# Mutating an antibody Fv against the HscB J domain

The target is the J domain of the co-chaperone HscB from Xenorhabdus nematophila: DYFTLFGLPARYALDRELLATRYQELQRQFHPDRFANQPEREKTLALQQATTINTGYQTLKHPLKRAEYMLSQ

The starting antibody Fv is: VH: QVQLVQSGAEVKKPGASVKVSCKAFGYTFTFAFAHWVRQAPGQGLEWVGWINLVTGITLYAQKFQGRVTMTRDTSISTAYMELSRLRSDDTAVYYCARTHLGNRNALDSWGQGTMVTVSS VL: DIQMTQSPSSVSASVGDRVTIACQASQYIKNYLNWYQQRPGKAPQLLIYAASKLQSGVPSRFSGSGSGTDFTLTINSLQPEDFATYYCQQDYNSAYTFGGGTKLEIK

Folding the sequences together gives this model.
């Protein structure tokens, strides 16, 4: 789940600064530019991961989206 | 502090496989990347690949594509590297190392190394 | 792949000397360059990250400089424990590469 993705406890109250830091670190690791010299399979996996990281961040960053996400689990 | 403890030395014949383990202490295992780096006797360091410990996504150096598999078991804080179809020039010390993301992905902790000897 | 070229391949120096080791990347890597020390029989240890930042616990006699393609590791007032091999390594790409190493020998 998204809490595990960012290494955060699965609770509504979260450290927003830590979330932002974890997001920036993961986005740097999976940024498409870092895979420019890789075969298409690895580029595709990196793009899928970058998308998942971004969606997870936007979901946990916003209180209403976070609450809706937690209820859907 | 972070400690990485690797499995013991291995002696293998050509064509066999080897699986090296790296157990981590002192950090949140699932929020890191594990890297593997090897060093043939008297030679320099050679990057083999990494595994994201949360997702299991891997990236391997082109030289090892098709022969290396990196996995992890988060329940015992352990990363693995398996190298197949071994050749004599795979004889090397294999290190695990991790990135500390605050260090901009530098390899800030290293295991003690595992000697793998491939001989007929 | 980004090729990393170190020079010299070896250097002999005396305790107290200032030693400079060069590393050149085959393409622009910004400041995404790290330096490692490997003592004989030991695992490598991180010295410098982001071209110029000292890792925790590393003596201040070590320093790094450079950006782009040309980088330098400097050891001021060389000590006996600095007898080791030094490697540069780029993390600009997700596939890391190391320089060939520079062996520092004590005269």

The site is mostly helical, mixing hydrophobic target residues (L26, F30, F35) with polar and charged ones (R28, Q29, R34). Numbering is sequential along each chain. All structures and binding effects here are computed, and none has been tested in the lab. Each trial builds on the current lead, initially the starting Fv.

## Trial 1: heavy-chain L59→Y, light-chain S94→D

Heavy-chain L59 rests against target Q38 and E42, while light-chain S94 hydrogen-bonds to target R34 and touches F35. The modeled complex suggests that these mutations greatly loosen binding. No reliable pose emerges to explain why.

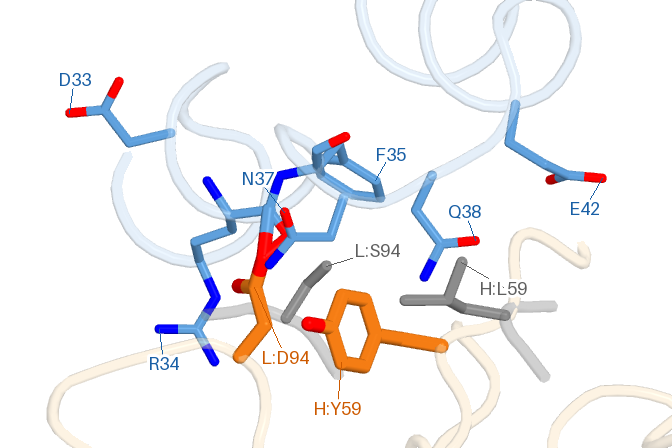
Light-chain S94→D and heavy-chain L59→Y near target R34, F35 and Q38, with old side chains gray, new ones orange and target residues blue. These views use one predicted model apiece and draw its polar contacts as dashes; only those that persist from model to model count as bonds in the text.

## Trial 2: heavy-chain F33→H, light-chain S94→R

Heavy-chain F33 lies on target Q29 and F30, and light-chain S94 meets target R34 and F35. According to the prediction, this variant binds far worse than the current lead. Its placement is uncertain, but histidine is less hydrophobic, and arginine may repel target R34.

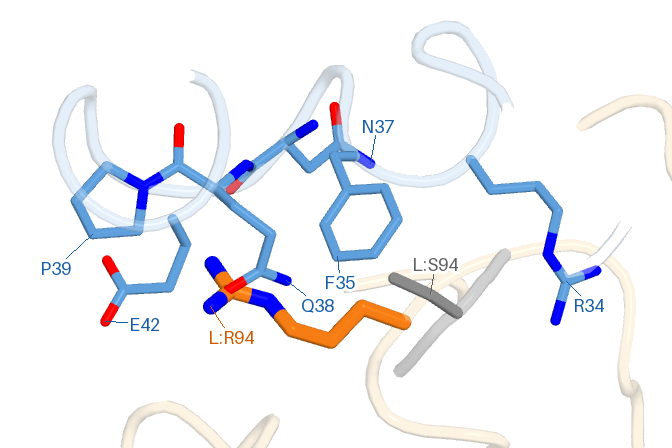
Light-chain S94→R, overlaid on the earlier pose near target R34 and F35.

## Trial 3: heavy-chain N52→F and N105→H

Heavy-chain N52 grazes target F30, and heavy-chain N105 hydrogen-bonds to target Q29. Following these mutations, the target is expected to be bound far better, making this the current lead.

The phenylalanine settles against target L26 and F30, and the histidine against target R28 and Q29. Covering the hydrophobic patch plausibly helps, though neither mutation is tested alone.

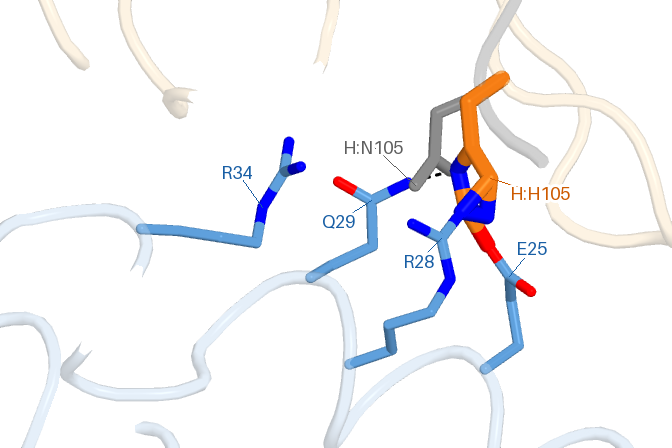
Heavy-chain N105→H beside target R28 and Q29.

## Trial 4: heavy-chain F31→S and F52→N

Heavy-chain F31 contacts target F6, R22 and L26, while heavy-chain F52 covers target L26 and F30. For this variant, the modeled interface binds far worse. There is no dependable pose, but losing two rings probably uncovers hydrophobic surface.

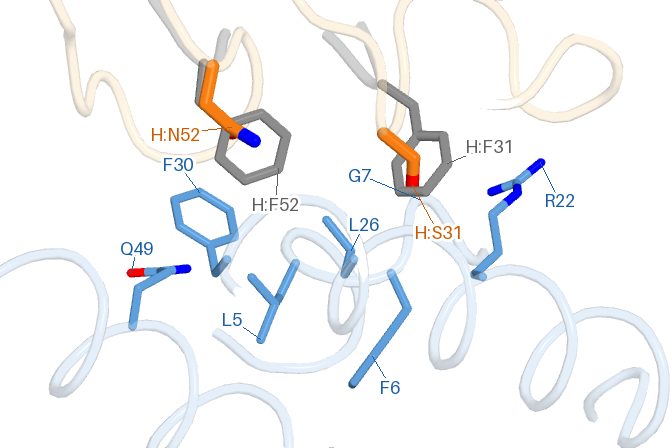
Heavy-chain F31→S and F52→N near target F6, L26 and F30.

## Trial 5: heavy-chain F31→Y, light-chain N93→G

Heavy-chain F31 touches target F6, R22 and L26, while light-chain N93 skims target R34, N37 and Q38. With both mutations in place, the target is predicted to be engaged better, and this becomes the current lead.

The pose shifts. The tyrosine meets target F6, G7 and R22, and the glycine backbone hydrogen-bonds to target R34. Heavy-chain L59 trades target E42 for R34 and F35, while light-chain S94 loses some contacts. Glycine's flexibility may allow this rearrangement.

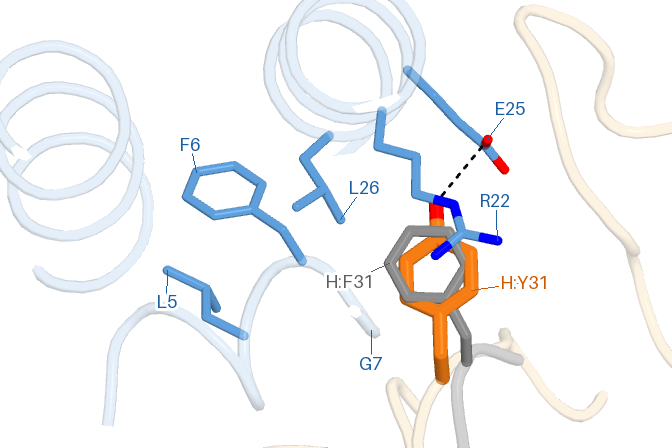
Heavy-chain F31→Y beside target F6, G7 and R22.

## Trial 6: heavy-chain N103→D and H105→L

Heavy-chain N103 brushes target T21 and E25. Heavy-chain H105 touches target E25 and hydrogen-bonds to R28 and Q29. The modeled complex suggests that binding is about unchanged, so the current lead stays.

The aspartate makes a backbone hydrogen bond to target E25, while leucine keeps the packing without histidine's hydrogen bonds. Those bonds may be dispensable, or the effects may cancel.

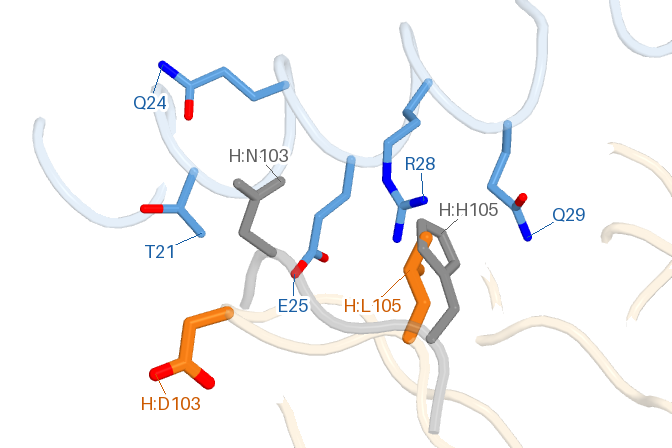
Heavy-chain H105→L and N103→D near target E25, R28 and Q29.

## Trial 7: heavy-chain F33→S, light-chain D91→E

Heavy-chain F33 covers target L26, Q29 and F30. Light-chain D91 forms a salt bridge with target R28 and backbone hydrogen bonds to R28 and R34. According to the prediction, the variant binds far worse.

Serine makes no lasting contact, and heavy-chain W50 loses target F35. Glutamate keeps the bridge but drops the bond to target R34, so both mutations may contribute.

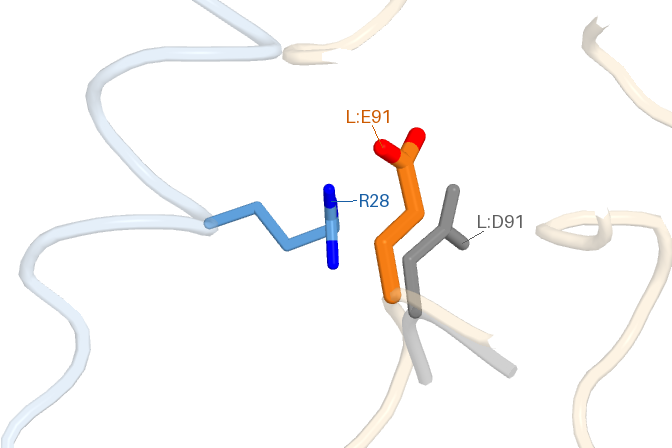
Light-chain D91→E beside target R28.

## Trial 8: heavy-chain L59→Y, light-chain D91→K

Heavy-chain L59 sits against target R34, F35 and Q38, and light-chain D91 pairs with target R28. Following these mutations, the target is expected to be bound far worse. No trustworthy pose results, though lysine would presumably turn attraction to that arginine into repulsion.

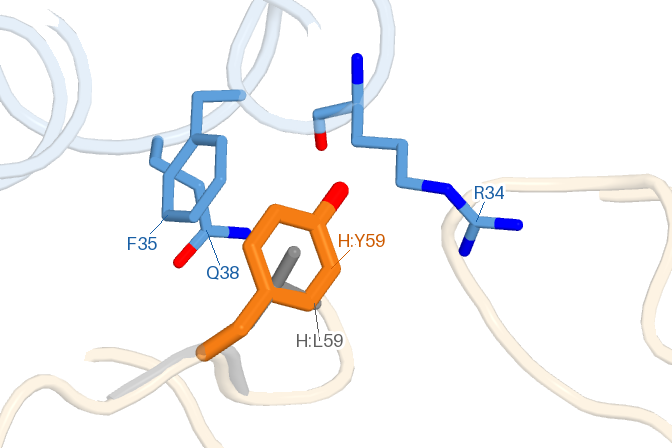
Heavy-chain L59→Y, overlaid on the earlier pose near target R34, F35 and Q38.

## Trial 9: light-chain D91→N and G93→D

Light-chain D91 bridges to target R28, and both old residues make backbone hydrogen bonds to target R34. For this variant, the computed interface binds worse.

Both bonds to target R34 survive, but neutral asparagine cannot form the salt bridge, a likely cost. Light-chain Y96 also loses its hydrogen bond to target Q29.

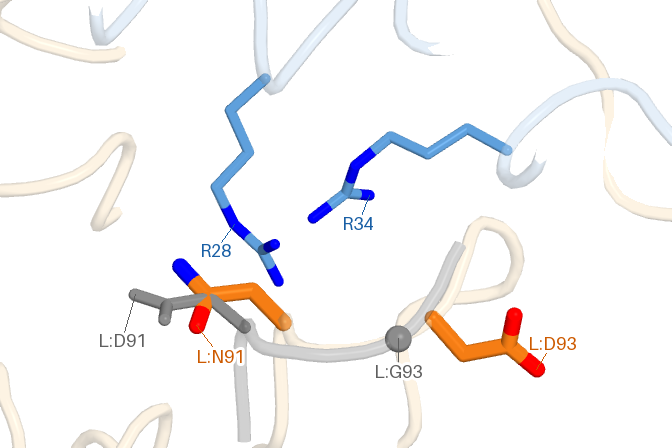
Light-chain D91→N and G93→D near target R28 and R34.

## Trial 10: heavy-chain L59→M, light-chain D91→E

Heavy-chain L59 contacts target R34, F35 and Q38, while light-chain D91 links target R28 and R34. With these mutations in place, the target is predicted to be engaged worse.

Methionine keeps leucine's partners. Glutamate again keeps the bridge and loses the bond to target R34, hinting that length matters alongside charge.

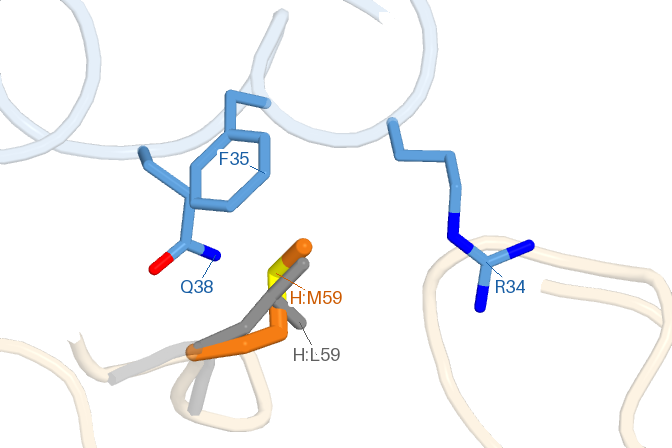
Heavy-chain L59→M against target R34, F35 and Q38.

## Trial 11: heavy-chain T55→Q, light-chain G93→F

Heavy-chain T55 hydrogen-bonds to target Q49, as the light-chain G93 backbone does to target R34. The modeled complex suggests that these mutations loosen binding sharply.

Both bonds disappear. Glutamine still touches target Q49, and phenylalanine reaches target R28 and H31, but the added packing apparently cannot compensate.

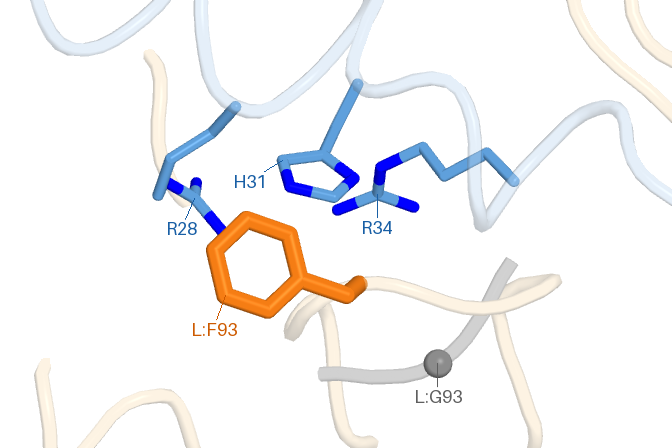
Light-chain G93→F near target R28, H31 and R34.

## Trial 12: heavy-chain Y31→F and L59→R

Heavy-chain Y31 meets target F6, G7 and R22, and heavy-chain L59 meets target R34, F35 and Q38. According to the prediction, the variant binds far worse.

Both positions keep their partners, but the new arginine puts positive charge close to target R34. Repulsion is a likely cause, though tyrosine's lost hydroxyl may also matter.

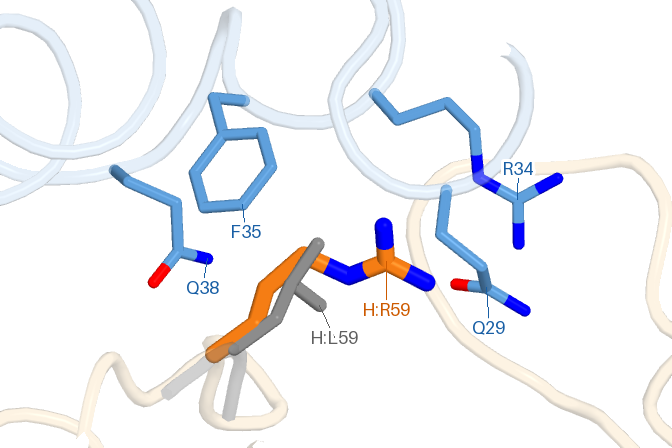
Heavy-chain L59→R beside target R34, F35 and Q38.

## Trial 13: heavy-chain W50→M, light-chain D91→E

Heavy-chain W50 spans target Q29, F30 and F35, while light-chain D91 holds target R28 and R34. Following these mutations, the target is expected to be bound far worse.

Methionine only grazes target Q29 and R34, and glutamate behaves as before. The drop exceeds trial 10's, which shares the glutamate, suggesting that tryptophan's broad ring matters.

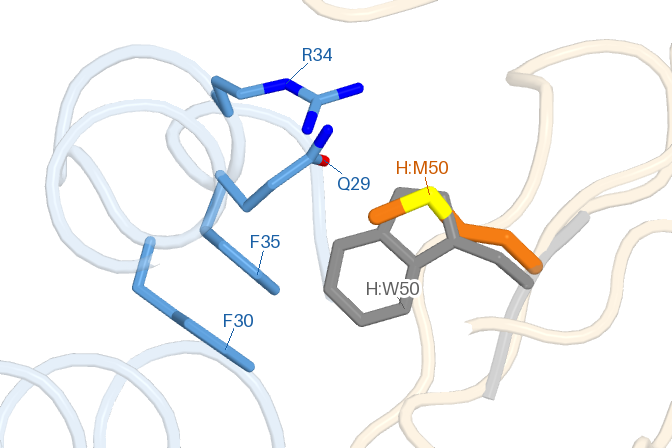
Heavy-chain W50→M near target Q29, F30 and F35.

## Trial 14: heavy-chain W50→Q and V54→W

Heavy-chain W50 lies across target Q29, F30 and F35, and heavy-chain V54 touches target T4. For this variant, the modeled interface binds worse.

Glutamine hydrogen-bonds to target Q29 and R34, and the new tryptophan reaches target L5. These gains seem insufficient to offset the lost aromatic packing and the light-chain D91 salt bridge, which also breaks.

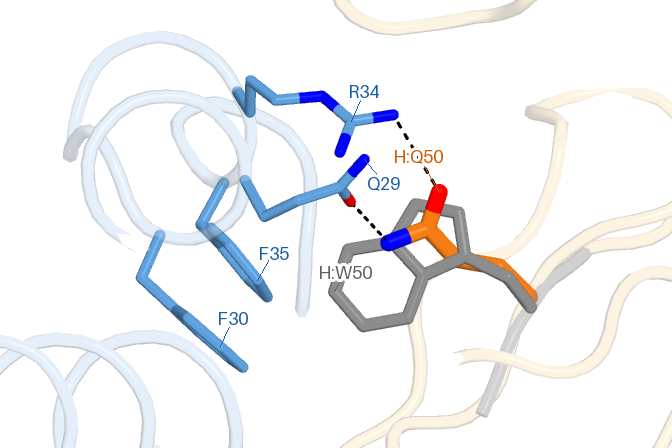
Heavy-chain W50→Q near target Q29, F30, R34 and F35.

## Trial 15: heavy-chain I57→Q, light-chain Y32→E

Heavy-chain I57 nestles against target F30, L45 and Q49, and light-chain Y32 leans on target R28. With these mutations in place, the target is predicted to be engaged worse.

Glutamine hydrogen-bonds to target Q49, and glutamate forms a salt bridge with target R34. However, the pose shifts and packing on target F30 diminishes, which may outweigh the polar gains.

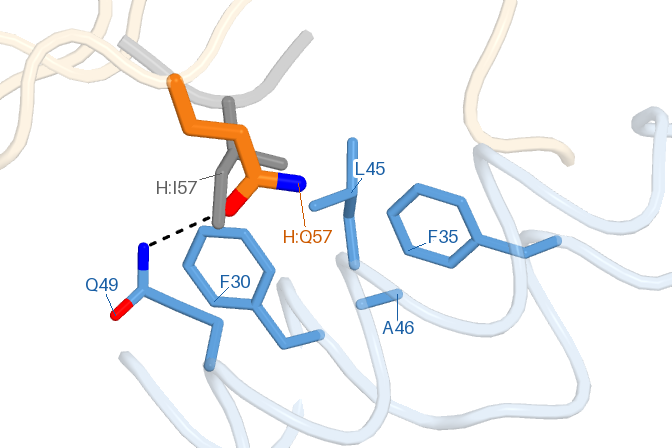
Heavy-chain I57→Q near target F30, L45 and Q49.

## Trial 16: heavy-chain I57→F and L59→R

Heavy-chain I57 touches target F30, L45 and Q49, and heavy-chain L59 touches target R34, F35 and Q38. The modeled complex suggests that these mutations greatly loosen binding.

Phenylalanine adds target F35 and A46, and arginine hydrogen-bonds to target Q38. Yet heavy-chain W50 loses target F35, and framework contacts with target Q38 and P39 vanish. The larger residues may displace their neighbors.

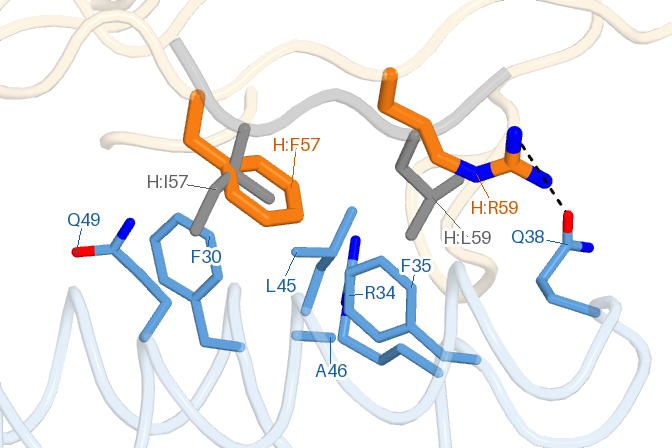
Heavy-chain I57→F and L59→R near target F35, Q38 and L45.

## Trial 17: heavy-chain H100→S and H105→N

Heavy-chain H100 has no stable target contact, while heavy-chain H105 touches target E25 and hydrogen-bonds to R28 and Q29. According to the prediction, this variant binds better, and it becomes the current lead.

Serine also lacks a stable contact, and asparagine only rests on target Q29, so the contacts do not explain the gain.

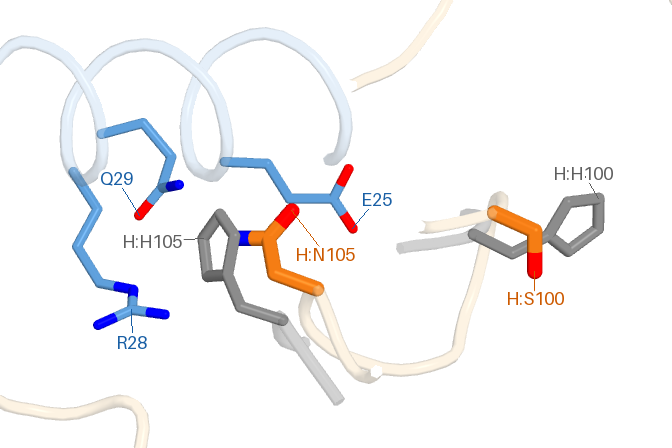
Heavy-chain H105→N and H100→S with target E25, R28 and Q29.

## The resulting design

The trial 17 variant is the overall best: VH: QVQLVQSGAEVKKPGASVKVSCKAFGYTFTYAFAHWVRQAPGQGLEWVGWIFLVTGITLYAQKFQGRVTMTRDTSISTAYMELSRLRSDDTAVYYCARTSLGNRNALDSWGQGTMVTVSS VL: DIQMTQSPSSVSASVGDRVTIACQASQYIKNYLNWYQQRPGKAPQLLIYAASKLQSGVPSRFSGSGSGTDFTLTINSLQPEDFATYYCQQDYGSAYTFGGGTKLEIK

It carries heavy-chain F31→Y, N52→F and H100→S plus light-chain N93→G, with heavy-chain position 105 back to asparagine. It is predicted to bind far better than the start.

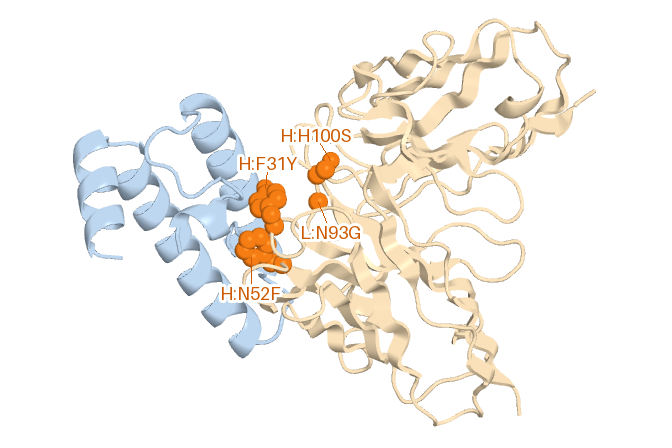
The final complex, with the target pale blue, the binder pale orange and side chains that differ from the start as orange spheres.

## What this target wants

Because the mutations come in pairs, preferences at single positions are inferences. The predictions favor aromatic heavy-chain F33, W50 and F52 over target L26, F30 and F35, with heavy-chain Y31 beside target F6. Medium-sized hydrophobic residues suit heavy-chain positions 57 and 59, and heavy-chain T55 supplies a hydrogen bond to target Q49.

On the light chain, they favor a short acidic residue at 91 to pair with target R28, and glycine at 93, whose backbone bonds to target R34.

They disfavor positive charge near those arginines, shrinking the central aromatics, bulky residues at heavy-chain 59 or light-chain 93, and trading hydrophobic packing for extra polar contacts.